Student: What is the target, and where does the binder sit?

Tutor: It is a cyclophilin-like domain from Gammaproteobacteria. The modelled site spans strands and loops, with several tyrosines, a proline–tryptophan pair and some charged residues. Every structure and outcome here is a model's prediction, plausible but not verified by measurement.

Student: The target sequence is: MTAQTKINIAIAGQNVHVALDDTPAARAFIAQLPLTLRFEDYGTTEKISYLPNKLTTEGEPPGYTPVTGDFSYYAPWGNIAVFLKDFSYSRGLVRLGHIESGLEVMNQKGEHEGIVTLLK

The starting nanobody, numbered sequentially and not by an antibody scheme, is: QVQLQESGGGLVQAGGSLRLSCAGSGRLSDLKNIAWFRQAPGKEREFVSSILIERDSTVYRDSVKGRFTIARDNAANAVYLQMNSLKPEDTAVYYCAAEKVKYSWDYWGQGTQVTVSS

Here is the predicted structure of the unmutated complex.
């Protein structure tokens, strides 16, 4: 039995809870917390935030097909990607986890500053 | 509309260096991202390094970080991959590829062979 790691993203007094996968990339992300990240719209499909320190994706699948609510990392750009809609198979995309609650907070148009912390 | 052509591959001893070039028929500055991928026999094509044009930022596969450097030269309309401290496991066909739209790797070169002998 493996305890699932969870994080909170605090945006303007509202919270987004993410359950992280137990993967090398997700563990690399956790090791950088706490972070203050700027999330910006990329089209209507995703919110993105460029990480100051890029994640290792060694040992991860070459890509995958994201679904709405996925919390992911796009290696070729070095950005966190939060999917607001399902999207097609994407080479270079690595799933880190999935939003459990608060997707609607992310789904607000415009740039948002989020404080990302580990939940116990 | 953009055609990519790699050059600079070859046979080199372990510990040696090679410089790969990716030349484009159209303006490389009009693309979102230009990257190198590689494929060894019997393996899937894997990401090596990229340069995100708008931000002028670079990303490296962890196993090549510190050994490989990606850079662009707008005047030459080219992107280069300087590969130092080469290892036998770097042996592969190296492909230049580009995104004009994020996620859409629609532009690929024909590949250049890199062989690193022990």
């Amino acid at each position: 039995m493996t305890a699932q790691t969870k994080i909170n993203i605090a945006i303007a007094g509202q919270n987004v809870h993410v359950a992280l996968d137990d993967t090398p990339a997700a563990r690399a992300f956790i090791a950088q917390l706490p972070l203050t990240l700027r999330f910006e719209d990329y089209g209507t499909t995703e919110k993105i935030s460029y990480l100051p320190n890029k994640l290792t994706t060694e040992g991860e699948p070459p890509g995958y097909t994201p679904v709405t609510g996925d919390f992911s990392y796009y290696a070729p750009w070095g950005n966190i990607a939060v999917f607001l809609k399902d999207f097609s198979y994407s080479r270079g995309l690595v799933r880190l986890g999935h939003i459990e609650s608060g997707l609607e907070v992310m789904n607000q148009k415009g740039e948002h500053e989020g404080i990302v912390t580990l939940l116990k | 509309q953009v055609q990519l052509q790699e050059s600079g591959g070859g046979l080199v001893q372990a510990g040696g260096s090679l410089r790969l070039s990716c030349a484009g028929s159209g303006r490389l500055s009009d693309l979102k991202n230009i990257a190198w991928f590689r494929q060894a026999p019997g393996k899937e094509r894997e990401f090596v390094s990229s340069i995100l044009i708008e931000r002028d930022s670079t990303v490296y596969r962890d196993s090549v970080k510190g050994r490989f450097t990606i850079a662009r030269d707008n005047a030459a309309n080219a992107v280069y991959l300087q590969m130092n401290s080469l290892k036998p496991e770097d042996t592969a066909v190296y492909y230049c590829a580009a995104e004009k739209v994020k996620y859409s790797w629609d532009y690929w070169g024909q590949g250049t062979q890199v062989t690193v002998s022990s």

With that design as the reference, is the L52K variant predicted to bind weaker or stronger?

Tutor: Much weaker, most likely. The binder's Leu52, in CDR2, packs on the target's Trp77, and with lysine there is no reliable pose. A charged, flexible chain may be a poor cover for that ring.

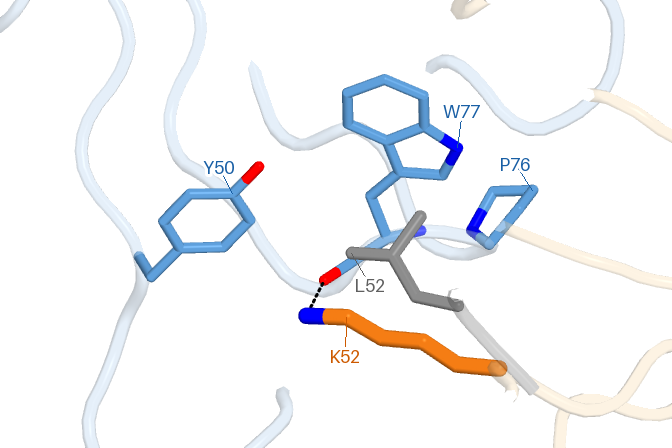
L52K near the target's Pro76 and Trp77, with the old side chain gray, the new one orange and target residues blue. The close-ups each come from a single predicted structure, whose polar contacts are dashed; the text goes by what most predictions agree on, which may be fewer bonds.

Student: Is predicted binding gained or reduced with Y103W?

Tutor: Greatly reduced, the model predicts. Tyr103 in CDR3 hydrogen-bonds to the target's Glu46 and packs against it, Tyr74, Phe87 and Ser90. Tryptophan leaves the binder's placement uncertain, perhaps because it is too bulky for this niche.

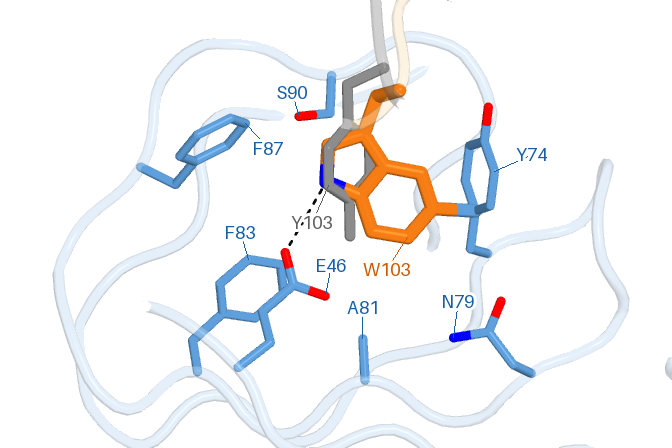
Y103W among the target's Glu46, Tyr74, Phe87 and Ser90.

Student: Would you expect R55F to destabilise the complex?

Tutor: Yes, probably severely. Arg55 in CDR2 lies against the target's Tyr50. Phenylalanine could in principle stack there, yet no convincing complex emerges, and the contacts don't say why.

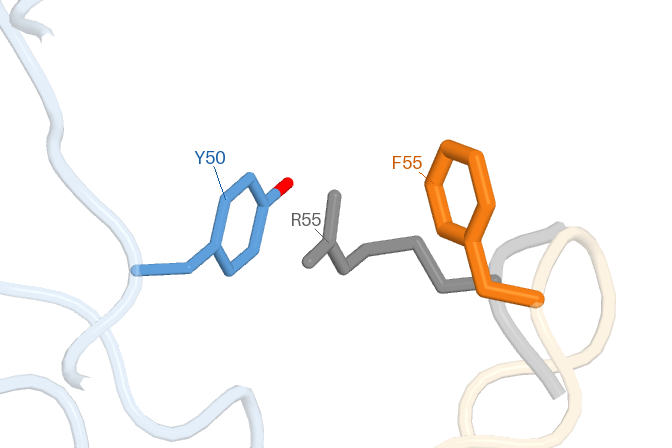
R55F overlaid on the reference pose, beside the target's Tyr50.

Student: Is S50Y+W105Y expected to bind weaker or stronger?

Tutor: Far weaker, by prediction. Ser50 in CDR2 hydrogen-bonds to the backbone of the target's Pro76, while Trp105 in CDR3 packs on that proline and hydrogen-bonds to Tyr74. The variant has no dependable pose. Tyrosine may crowd the serine's place, but either change could be responsible.

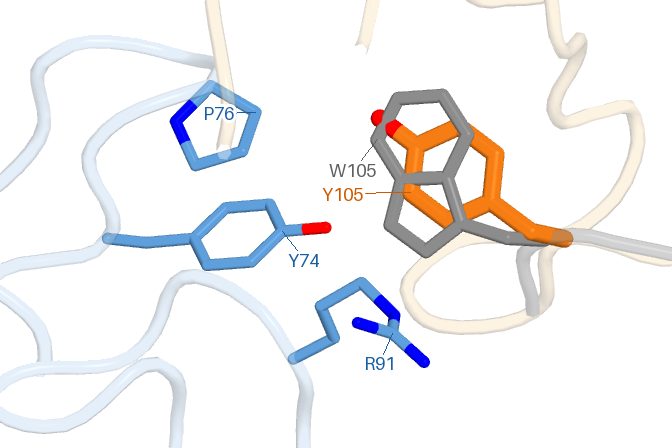
W105Y overlaid on the reference pose, near the target's Tyr74, Pro76 and Arg91.

Student: Does Y103H gain or lose modelled binding?

Tutor: It is predicted to gain, and becomes the reference. His103 keeps the tyrosine's packing and its hydrogen bond to the target's Glu46. It adds a hydrogen bond to Ser90 and a backbone one to Tyr74. A compact ring able to donate and accept hydrogen bonds seems to suit this partly polar niche.

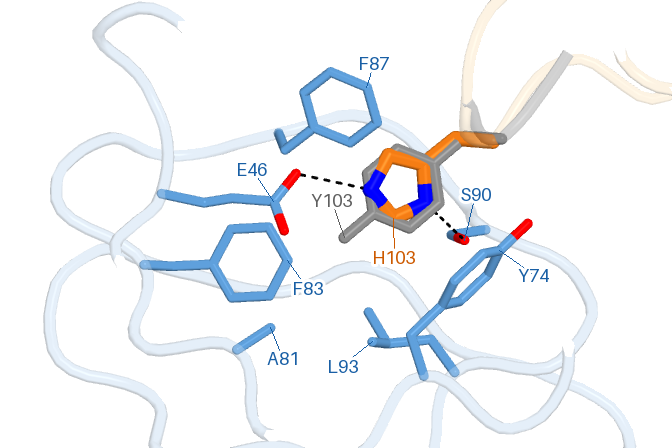
Y103H surrounded by the target's Glu46, Tyr74, Phe87 and Ser90.

Student: Would you expect L52P to destabilise the complex?

Tutor: Yes, most likely by a lot. With proline replacing the leucine that rests on the target's Trp77, the model cannot place the binder confidently. Proline restricts the backbone, which CDR2 may not accommodate in this sequence.

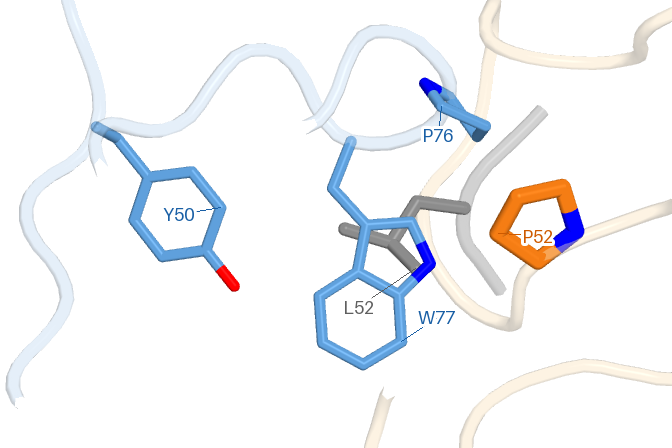
L52P near the target's Tyr50, Pro76 and Trp77.

Student: Is the computed binding of L52I+K102R weaker or stronger?

Tutor: Much weaker, in all likelihood. Besides altering the leucine on the target's Trp77, it replaces Lys102 in CDR3. That lysine packs on Tyr42, Tyr74 and Trp77, forms a salt bridge with Glu46 and hydrogen-bonds to Asn79. Both changes look conservative, yet no clear pose survives. Arginine's broad tip may fit badly, though the effects can't be separated.

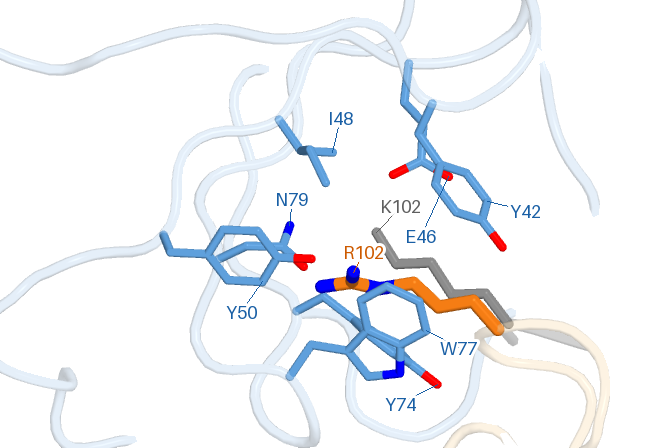
K102R overlaid on the reference pose, among the target's Tyr42, Glu46, Tyr74, Trp77 and Asn79.

Student: Is expected binding gained or reduced with N33Y?

Tutor: Sharply reduced, as modelled. Asn33 in CDR1 hydrogen-bonds to the backbone of the target's Pro76. The variant finds no settled position, possibly because a large ring cannot reproduce the short amide's geometry.

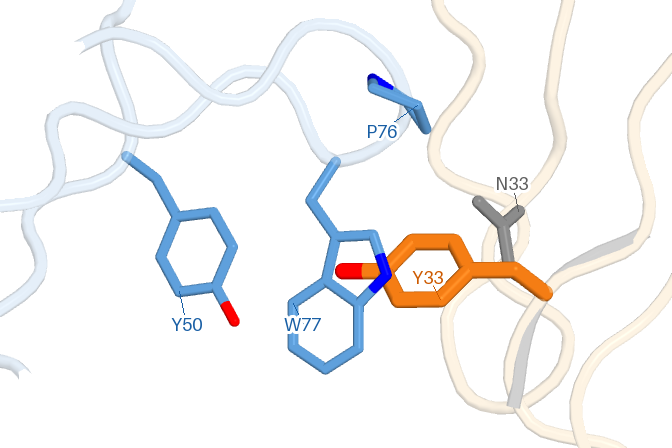
N33Y overlaid on the reference pose, near the target's Pro76 and Trp77.

Student: Do you expect R55V to destabilise the complex?

Tutor: Yes, probably badly. Valine replaces the long arginine lying on the target's Tyr50, and the docking becomes uncertain. That one contact doesn't explain so large an effect.

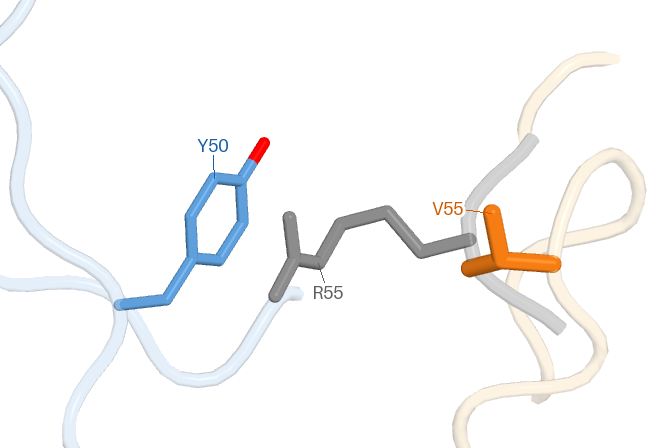
R55V overlaid on the reference pose, next to the target's Tyr50.

Student: Is K102Y predicted to bind weaker or stronger?

Tutor: Far weaker, most likely, with no trustworthy pose. Lysine offers a slender chain to the target's aromatic rings and an amine to Glu46 and Asn79. A rigid, neutral tyrosine probably cannot do both jobs.

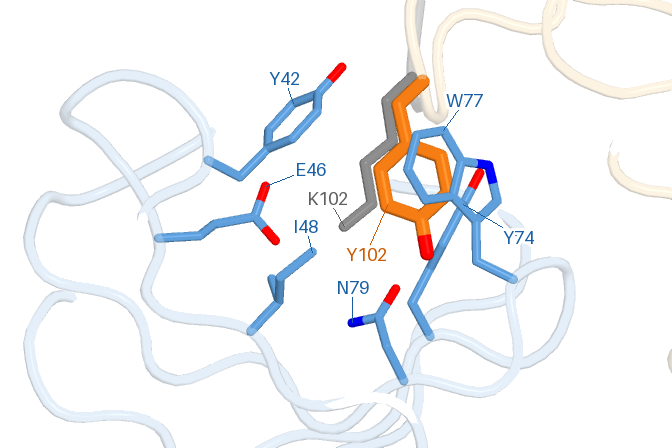
K102Y overlaid on the reference pose, among the target's Tyr42, Glu46, Tyr74 and Asn79.

Student: Is computed binding gained or reduced with W105F?

Tutor: Gained, the model suggests, so it joins Y103H in the reference. Phe105 still packs on the target's Pro76 but gives up the hydrogen bond to Tyr74. That bond appears dispensable, and the smaller ring may sit more comfortably against the proline.

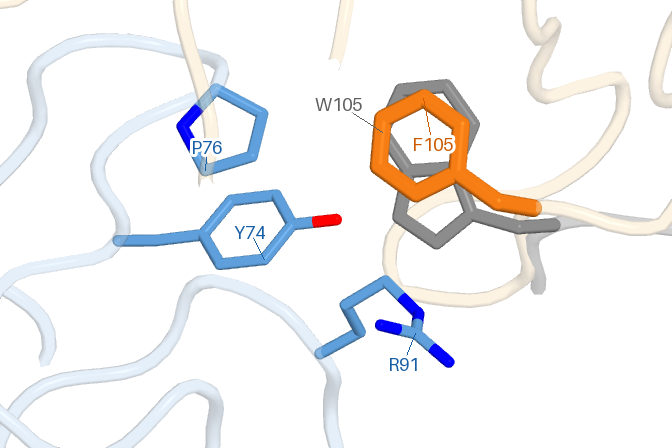
W105F near the target's Tyr74, Pro76 and Arg91.

Student: Is S50Q+L52Y expected to destabilise the complex?

Tutor: Yes, it is likely much less stable. Ser50 packs on the target's Pro76 and bonds to its backbone, and Leu52 covers Trp77. Enlarging both leaves no credible pose. Crowding is plausible, though neither change can be singled out.

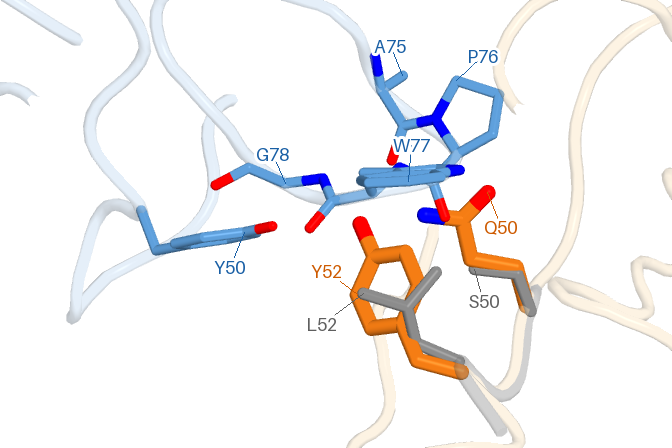
S50Q+L52Y overlaid on the reference pose, by the target's Pro76 and Trp77.

Student: With Phe105 now in place, is R55V predicted to be weaker or stronger?

Tutor: Again far weaker, by prediction. The reference has arginine against the target's Tyr50, and with valine the binder still lacks a clear placement. The change in CDR3 doesn't rescue it.

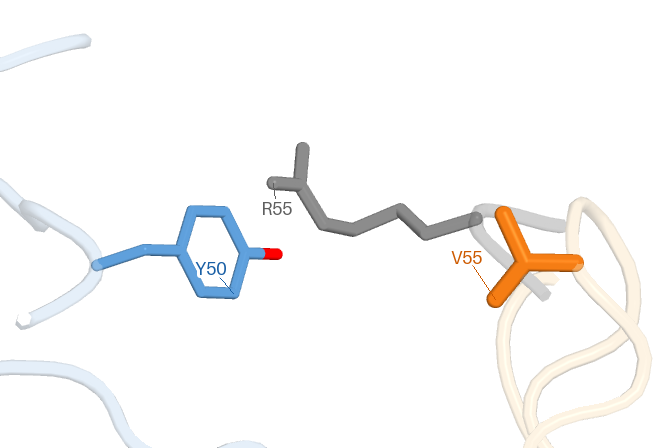
R55V beside the target's Tyr50.

Student: Does N33F+V59I gain or lose predicted binding?

Tutor: It is expected to lose heavily. Asn33 bonds to the backbone of the target's Pro76 and packs on Trp77, while Val59 in CDR2 touches Lys54. The variant's pose is unresolved. Phenylalanine cannot make that side-chain hydrogen bond, which echoes N33Y, but isoleucine may contribute too.

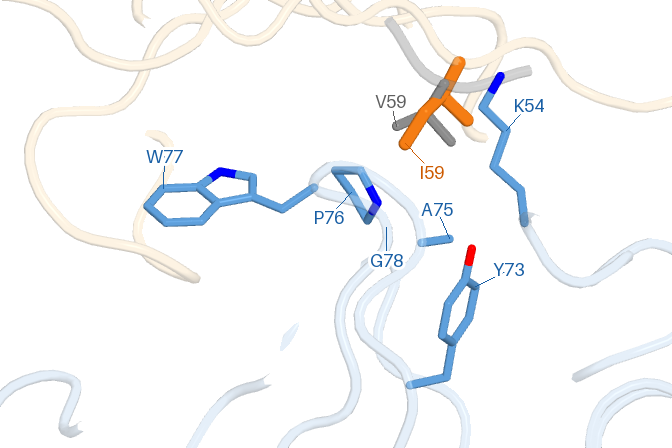
V59I near the target's Lys54, Pro76 and Trp77.

Student: Would you expect S104R to destabilise the complex?

Tutor: Yes, likely a great deal. Ser104 in CDR3 has no consistent contact with the target. Arginine only grazes Tyr74 and Tyr89, and the binder adopts a different pose. The long, charged chain may disturb the seating of its CDR3 neighbours.

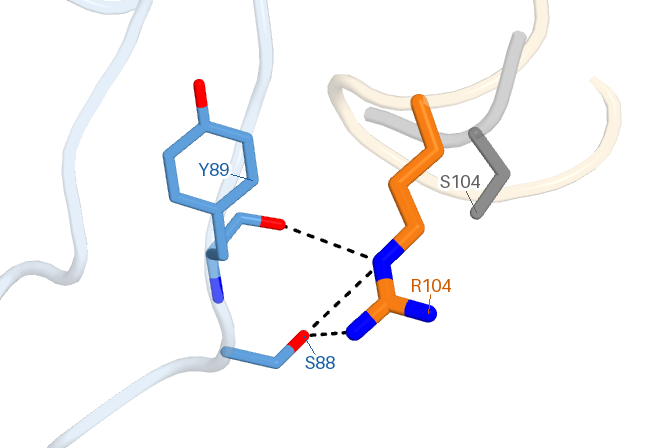
S104R near the target's Ser88 and Tyr89.

Student: Is S50V expected to bind weaker or stronger?

Tutor: Much weaker, most likely, and the model settles on no pose. Valine lacks the hydroxyl that bonds to the backbone of the target's Pro76. Every replacement tried here is also bulkier than serine, so both size and polarity may matter.

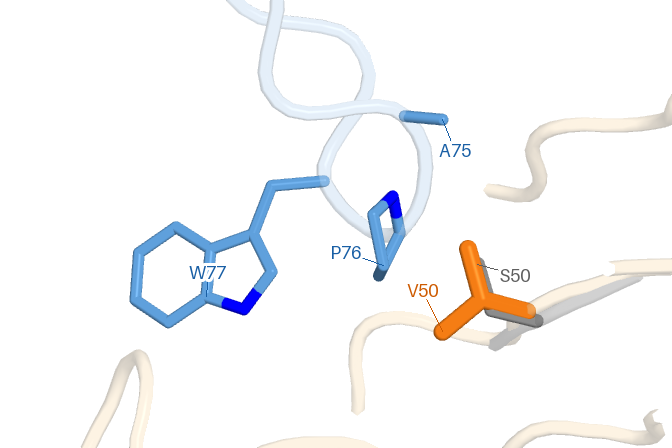
S50V overlaid on the reference pose, by the target's Ala75, Pro76 and Trp77.

Student: Is predicted binding gained or reduced with L52P+R55V?

Tutor: Gained, according to the model, and this becomes the reference. Pro52 packs on the target's Trp77 and Val55 on Tyr50, as their predecessors did. The binder's Glu54 now also meets Trp77. Meanwhile Asn33 leaves Trp77, Val59 leaves the target's Lys54, and Lys102 loses its salt bridge to Glu46.

Each change alone was strongly unfavorable, although L52P was tried only before Phe105 arrived. Together they may let CDR2 settle differently around the tryptophan.

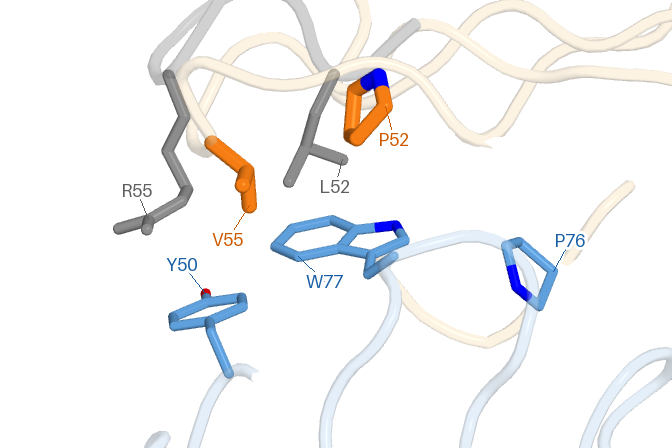
L52P+R55V near the target's Tyr50, Pro76 and Trp77.

Student: Would you expect S104L+F105Y to destabilise the complex?

Tutor: Yes, it is likely destabilised, so the reference stays. Ser104 only brushed the target's Tyr74, whereas Leu104 packs on Phe87. Tyr105 keeps the packing on Pro76 and restores a hydrogen bond to Tyr74. The binder's Val59 also reaches Pro76, but Asn33 loses its bond to that backbone. This loss may outweigh the additions, though neither change can be blamed individually.

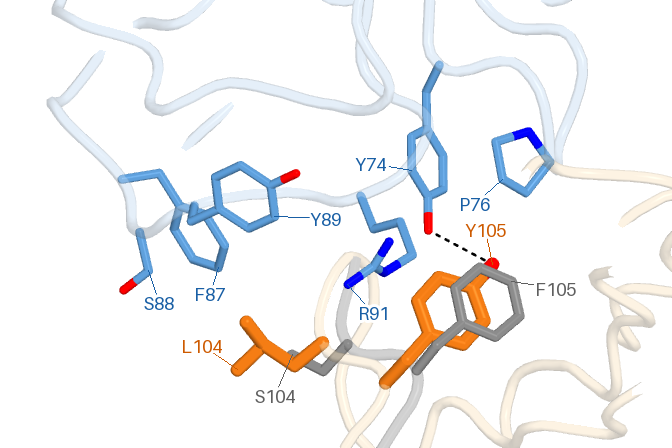
S104L+F105Y near the target's Tyr74, Pro76 and Phe87.

Student: Which design is best overall?

Tutor: The one carrying L52P+R55V+Y103H+W105F. It is predicted to bind far better than the start, with a confidently modelled interface.

Its sequence is: QVQLQESGGGLVQAGGSLRLSCAGSGRLSDLKNIAWFRQAPGKEREFVSSIPIEVDSTVYRDSVKGRFTIARDNAANAVYLQMNSLKPEDTAVYYCAAEKVKHSFDYWGQGTQVTVSS

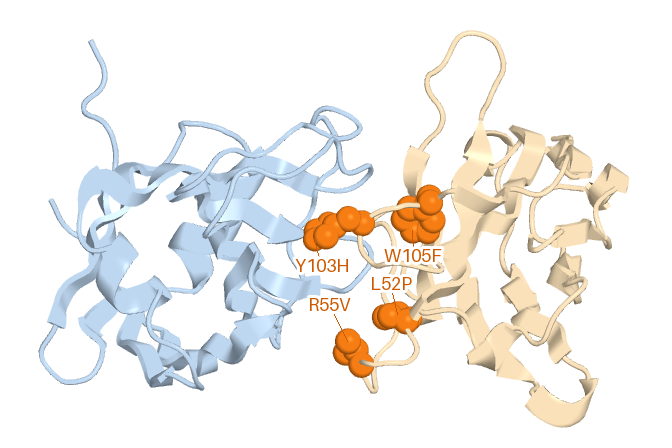
The final complex, with the target pale blue, the binder pale orange and the changed side chains as orange spheres.

Student: So what does this target want from a binder?

Tutor: The predictions favor a close fit around the target's Pro76 and Trp77. Small polar side chains, the binder's Asn33 and Ser50, bond to the proline's backbone, and Phe105 packs on its ring. Compact, nonpolar Pro52 and Val55 cover Trp77 and Tyr50, but are favored only as a pair.

In CDR3, they favor slender Lys102 among the target's aromatic rings, a small polar ring at His103 bonding to Glu46 and Ser90, and a small serine at 104. The binder's Glu99 also bonds to Tyr74 and Trp77, and its framework Arg61 pairs with Glu58, though neither was varied.

They argue against extra bulk at binder positions 33, 50 and 102 to 104, against lone changes at 52 or 55, and against adding contacts at the expense of the hydrogen bonds to the target's Pro76 backbone.